# A minibinder against bacterial thiol peroxidase

The binder covered a surface of bacterial thiol peroxidase made largely of loops, with exposed hydrophobic side chains bordered by charged ones. It lay across this surface as two helices joined by a loop, 69 residues in all.

Target sequence: MAAITFKGKPVTTGGSLPKPGTKAPEFRLVDKDLADRHLSDWKGKVKIINIVPSLDTSVCALSAKRFDAEILKEPEIVVLTVSCDLPFAQDRFCKTEGVSNIIALSQMRDKDFGRDYGAEITDGPLEGLLSRAVVVADRDGTVVYTQQVPEIGYEPDYEAALAAARKALAR

Starting binder, the first parent sequence: GAAEAEEAAELIDEFYELEQLQAALLAAIFDDEDDEDPPYFAGYTVRELIDRMQESWPEFERAVRRLQQ

Every structure and outcome here was computed, and none was measured experimentally. Substitutions were always made in the binder, on the best design so far, called the parent sequence.

## Round 1: proline 58 to leucine

Set against the parent sequence, this variant was predicted to bind about equally well. Leucine generally suits a helix better than proline, but neither made steady target contact from this position in the second helix.

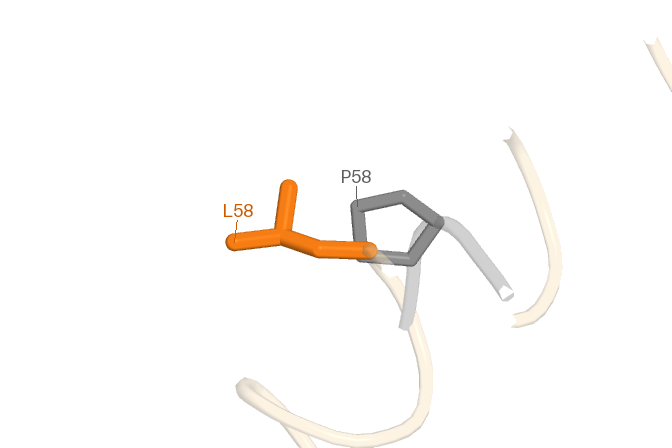
Proline 58 to leucine, with no target residue near enough to draw; close-ups show old side chains gray, new ones orange and target residues blue. The close-ups each come from a single predicted structure, whose polar contacts are dashed; some don't hold up in repeat predictions, and the text doesn't count them.

## Round 2: alanine 23 to serine, isoleucine 29 to phenylalanine

With these first-helix substitutions, the target was expected to be held more weakly. Ser23 hydrogen-bonded to target Asp56, and Phe29 kept isoleucine's packing against target Phe6, Pro125 and Leu126. The binder's Phe30, however, lost its backbone hydrogen bond to target Lys7, perhaps displaced by its bulkier neighbour.

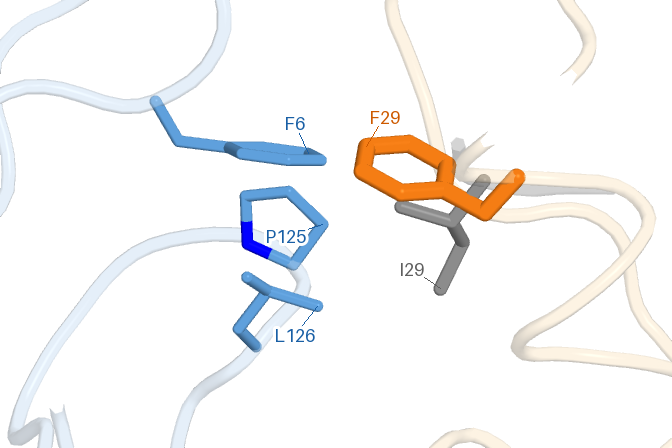
Isoleucine 29 to phenylalanine, with target Phe6, Pro125 and Leu126.

## Round 3: glutamate 19 to arginine, arginine 47 to glutamine

The computed verdict was an equivalent binder. Position 19 lay between opposite charges, so arginine traded a salt bridge with target Arg92 for one with Asp56. Gln47 gave up salt bridges to target Glu120 and Glu127 but escaped the like charge of Lys111. These changes may have balanced out.

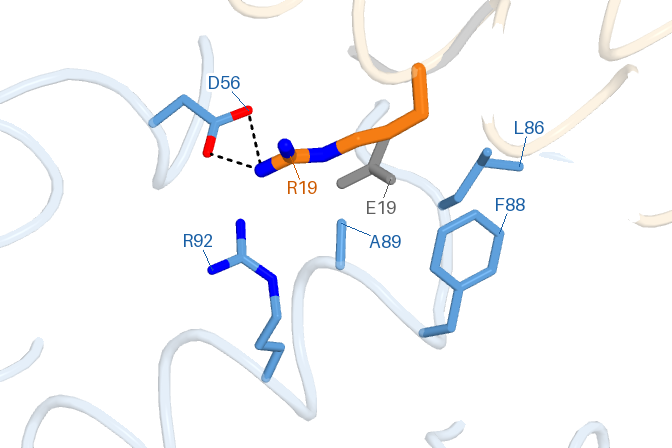
Glutamate 19 to arginine, with target Asp56, Leu86, Phe88, Ala89 and Arg92.

## Round 4: aspartate 31 to glutamine

The substitution made no appreciable difference to predicted complex formation. Both side chains only grazed target Lys7, so the charge probably contributed little.

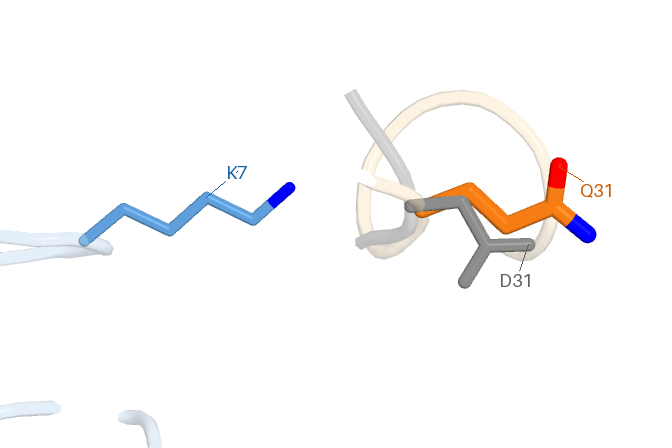
Aspartate 31 to glutamine, with target Lys7.

## Round 5: aspartate 32 to glutamate

Relative to the parent sequence, the modelled association was essentially unaltered. This loop residue kept its backbone hydrogen bond to target Lys7, a contact that need not depend on side-chain length.

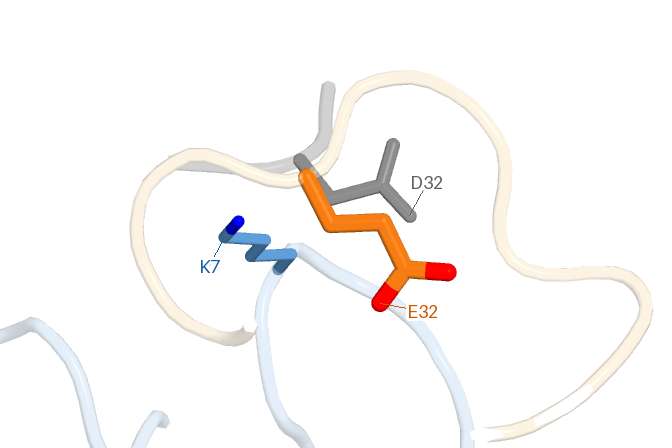
Aspartate 32 to glutamate, with target Lys7.

## Round 6: glutamate 19 to aspartate, arginine 65 to tyrosine

This variant was predicted to bind about as well as the parent sequence. The shorter Asp19 still reached target Arg92. Tyr65 lost arginine's hydrogen bond to the backbone of target Leu34, apparently a dispensable contact.

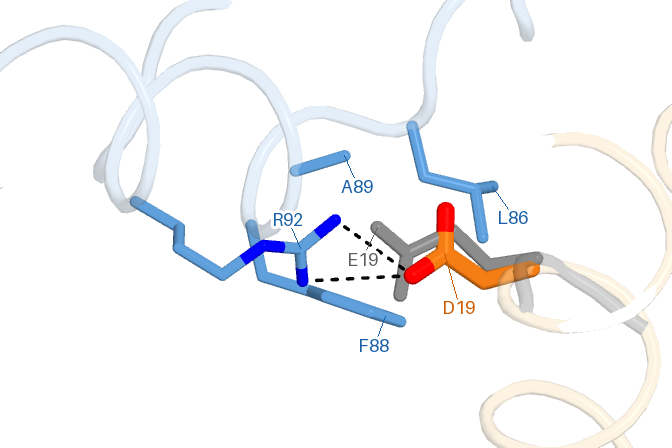
Glutamate 19 to aspartate, with target Leu86, Phe88, Ala89 and Arg92.

## Round 7: tyrosine 16 to alanine, phenylalanine 30 to tryptophan

With both adopted, the target was expected to be held about equally tightly. Ala16 lost contact with target Phe88. Trp30 retained the packing against target Phe6, Thr57 and Leu126 and added Pro53 and Ile152, suggesting room for a larger ring.

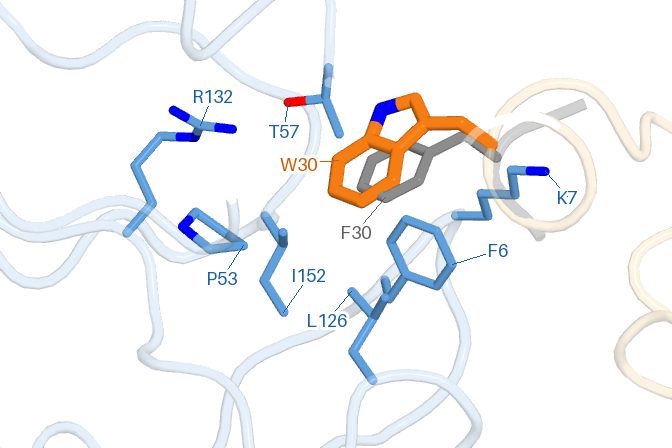
Phenylalanine 30 to tryptophan, with target residues including Phe6, Pro53, Thr57, Leu126 and Ile152.

## Round 8: isoleucine 29 to alanine, phenylalanine 30 to glutamate

The computed verdict was a severely impaired binder, which could not be placed reliably on the target. The original pair had covered target Phe6, Pro125 and Leu126. Shrinking one side chain and charging the other probably removed a hydrophobic anchor.

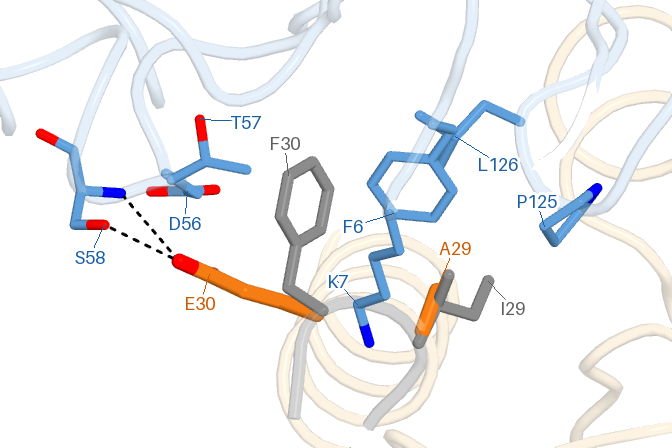
Isoleucine 29 to alanine and phenylalanine 30 to glutamate, with target residues including Phe6, Pro125 and Leu126.

## Round 9: arginine 47 to lysine, aspartate 51 to glutamine

Predicted complex formation showed no real change. Lys47 kept the salt bridge and backbone hydrogen bond to target Glu127 but lost Glu120. Gln51 lost the salt bridge to target Lys111, so the full network of charge pairs seemed unnecessary.

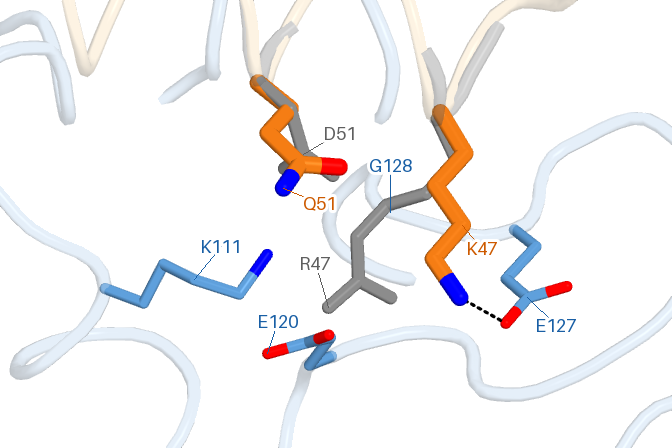
Arginine 47 to lysine and aspartate 51 to glutamine, with target Lys111, Glu120, Glu127 and Gly128.

## Round 10: arginine 65 to tryptophan

This substitution left the modelled association much as it was. Like tyrosine, tryptophan dropped the hydrogen bond to target Leu34 and found no lasting partner.

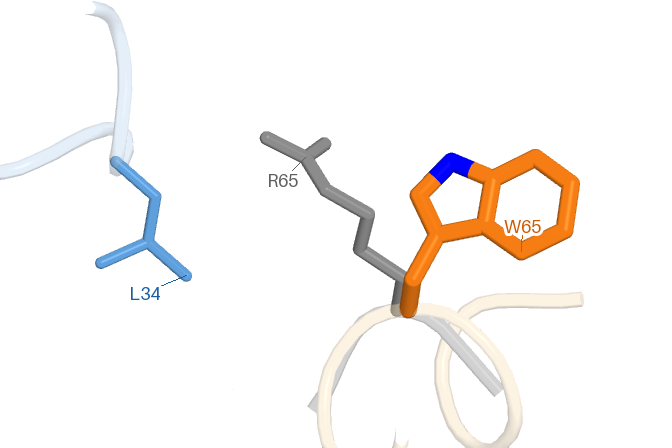
Arginine 65 to tryptophan, with target Leu34.

## Round 11: tyrosine 16 to phenylalanine, aspartate 35 to serine

Set against the parent sequence, the variant was a comparable binder in the prediction. Phe16 packed against target Phe88 without needing a hydroxyl. Ser35, in the loop, lost the salt bridge to target Lys9 at no evident cost.

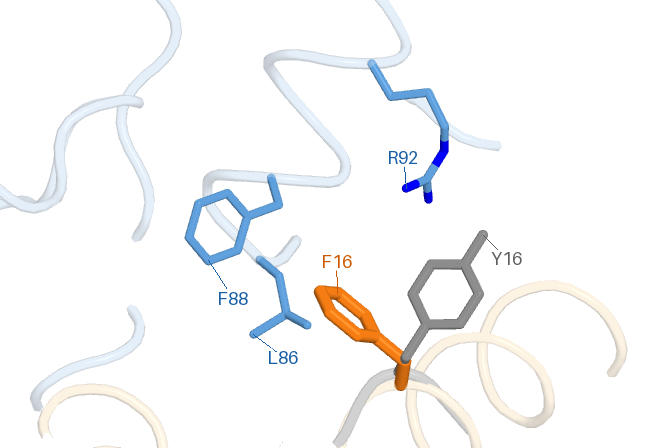
Tyrosine 16 to phenylalanine, with target Leu86, Phe88 and Arg92.

## Round 12: tyrosine 16 to arginine, glutamine 54 to tyrosine

With this pair, a weaker hold on the target was expected. Arg16 lost the packing against target Phe88. Gln54 had hydrogen-bonded to target Lys111 and the backbones of Gln107 and Asp110, whereas tyrosine bonded only to Gln107. Either loss could have contributed.

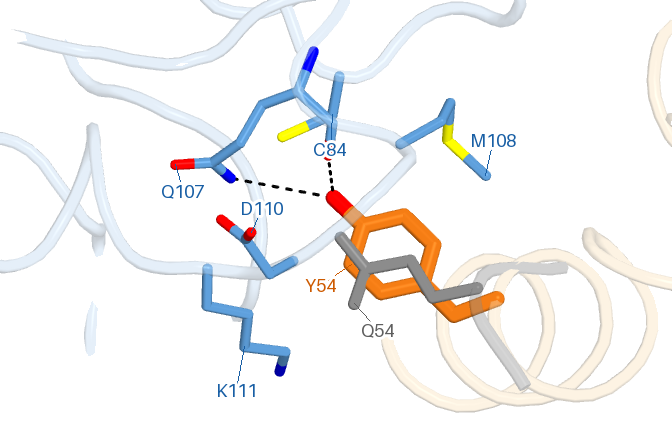
Glutamine 54 to tyrosine, with target Cys84, Gln107, Met108, Asp110 and Lys111.

## Round 13: glutamate 19 to glutamine, alanine 23 to serine

The computed verdict was an equivalent binder. Gln19 shed both the attraction to target Arg92 and the repulsion from Asp56, while Ser23 again hydrogen-bonded to Asp56. Tolerance of serine here cast suspicion on Phe29 in round 2.

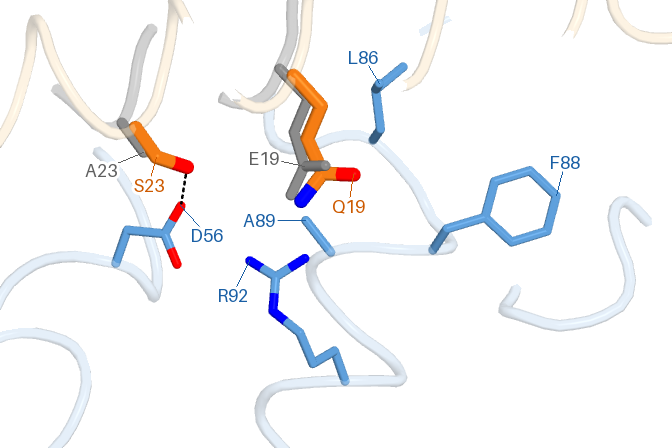
Glutamate 19 to glutamine and alanine 23 to serine, with target Asp56, Leu86, Phe88, Ala89 and Arg92.

## Round 14: glutamine 54 to tyrosine

The consequence for predicted complex formation was a loss. Tyrosine packed against the target loop but again lacked the hydrogen bonds to Asp110 and Lys111. This substitution alone could therefore account for round 12.

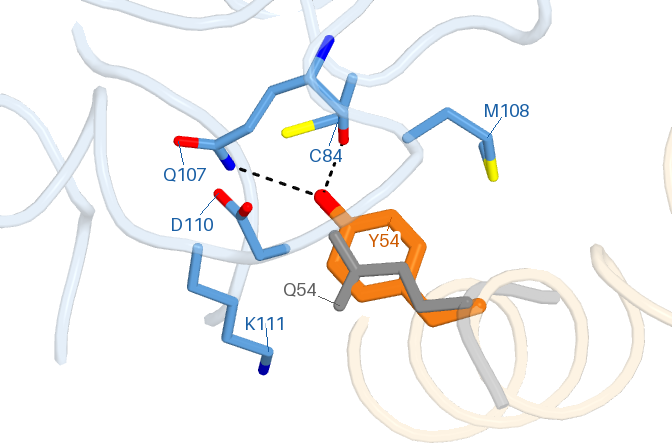
Glutamine 54 to tyrosine alone, with target Cys84, Gln107, Met108, Asp110 and Lys111.

## Round 15: phenylalanine 15 to methionine

This first-helix substitution strengthened the modelled association, and the variant became the parent sequence. Both residues packed against target Leu86, and the binder's Met53 now reached target Met108. A flexible side chain may have let the helices settle better, though the contacts hardly explained the gain.

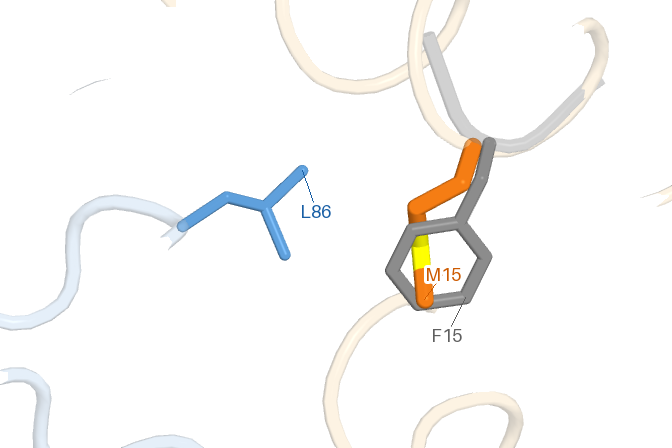
Phenylalanine 15 to methionine, with target Leu86.

## Round 16: glutamate 19 to alanine, leucine 26 to proline

Set against the new parent sequence, this variant was a weaker predicted binder. Ala19 lost target Ala89 and Arg92, although glutamine had shown that the salt bridge could be spared. Pro26 still touched target Leu129 and added Ser54, but proline may have distorted the first helix.

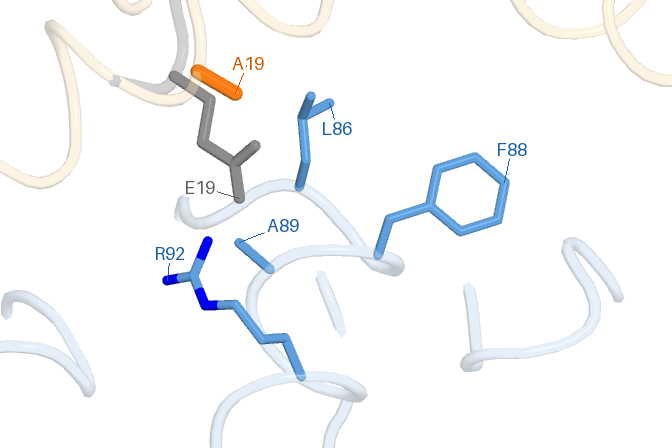
Glutamate 19 to alanine, with target Leu86, Phe88, Ala89 and Arg92.

## Round 17: glutamine 54 to serine

With serine adopted, the target was expected to be held more weakly. A hydrogen bond to the backbone of target Met108 replaced glutamine's network. Since both smaller and larger polar residues had fared worse, glutamine's reach and amide group seemed to match this loop.

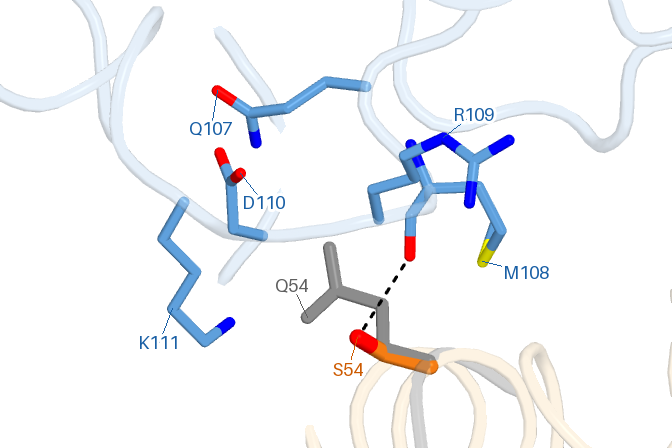
Glutamine 54 to serine, with target Gln107, Met108, Arg109, Asp110 and Lys111.

## Round 18: glutamate 19 to leucine, phenylalanine 30 to isoleucine

The computed verdict was a greatly impaired binder with no dependable pose. Isoleucine, though hydrophobic, may have been unable to span target Phe6, Thr57, Leu126 and Ile152 as the ring had. Leu19 also put a nonpolar group between target Asp56 and Arg92, so the cause remained uncertain.

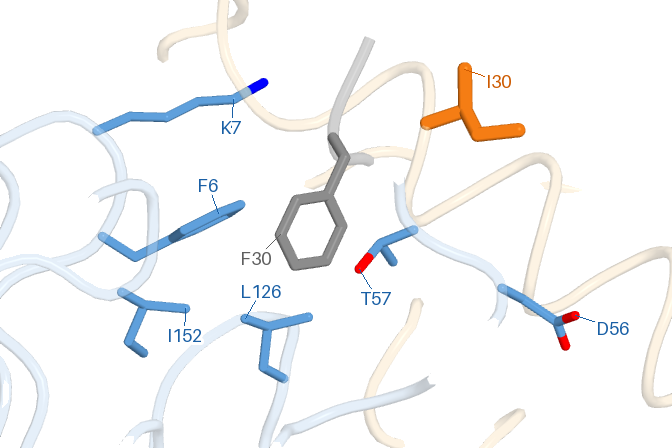
Phenylalanine 30 to isoleucine, overlaid on the earlier design's pose, with target Phe6, Lys7, Asp56, Thr57, Leu126 and Ile152.

## Round 19: tryptophan 57 to phenylalanine, proline 58 to leucine

The pair brought a gain in predicted complex formation and was carried forward. Phe57 kept tryptophan's contacts with target Val30, Leu34, Leu86, Pro87, Met108 and Arg109 and added Phe88, which the binder's Ile12 and Met15 also reached. Leu58 packed against target Arg109. Leucine alone had been neutral in round 1, so the smaller ring, or the combination, may have seated the helix better.

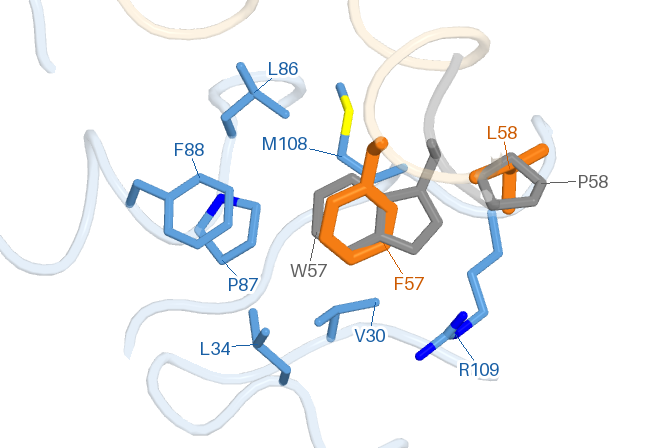
Tryptophan 57 to phenylalanine and proline 58 to leucine, with target Val30, Leu34, Leu86, Pro87, Phe88, Met108 and Arg109.

## The final design

The best design carried Met15, Phe57 and Leu58. It had a confidently modelled interface and was predicted to bind better than the starting design.

Final sequence: GAAEAEEAAELIDEMYELEQLQAALLAAIFDDEDDEDPPYFAGYTVRELIDRMQESFLEFERAVRRLQQ

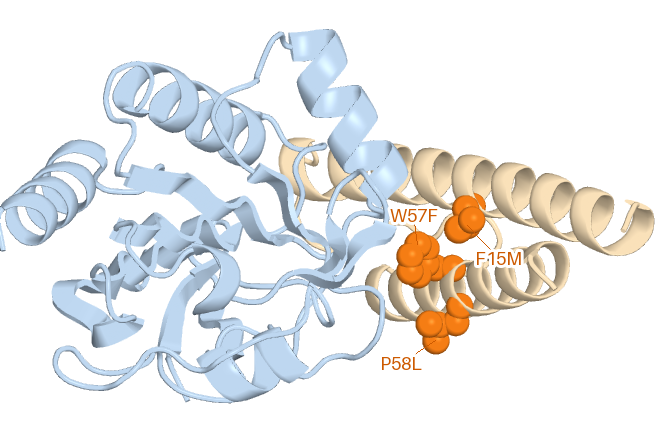
The final complex, target pale blue and binder pale orange, with side chains that differ from the start as orange spheres.

## What the target wanted from a binder

The predictions favored covering two hydrophobic patches. Around target Phe6 and Leu126, they favored isoleucine at binder position 29 and an aromatic ring at 30. Around target Leu86 and Phe88, they favored methionine at 15 and phenylalanine at 57, paired with leucine at 58. Between the patches, glutamine at 54 was preferred for hydrogen bonding to the target loop from Gln107 to Lys111.

Binder positions 19, 31, 32, 35, 47, 51 and 65 accepted other residues, and individual salt bridges seemed to matter little. The predictions argued against tyrosine or serine at 54. Less certainly, since these changes came in pairs, they also argued against resizing 29, losing the ring at 30 and placing proline at 26.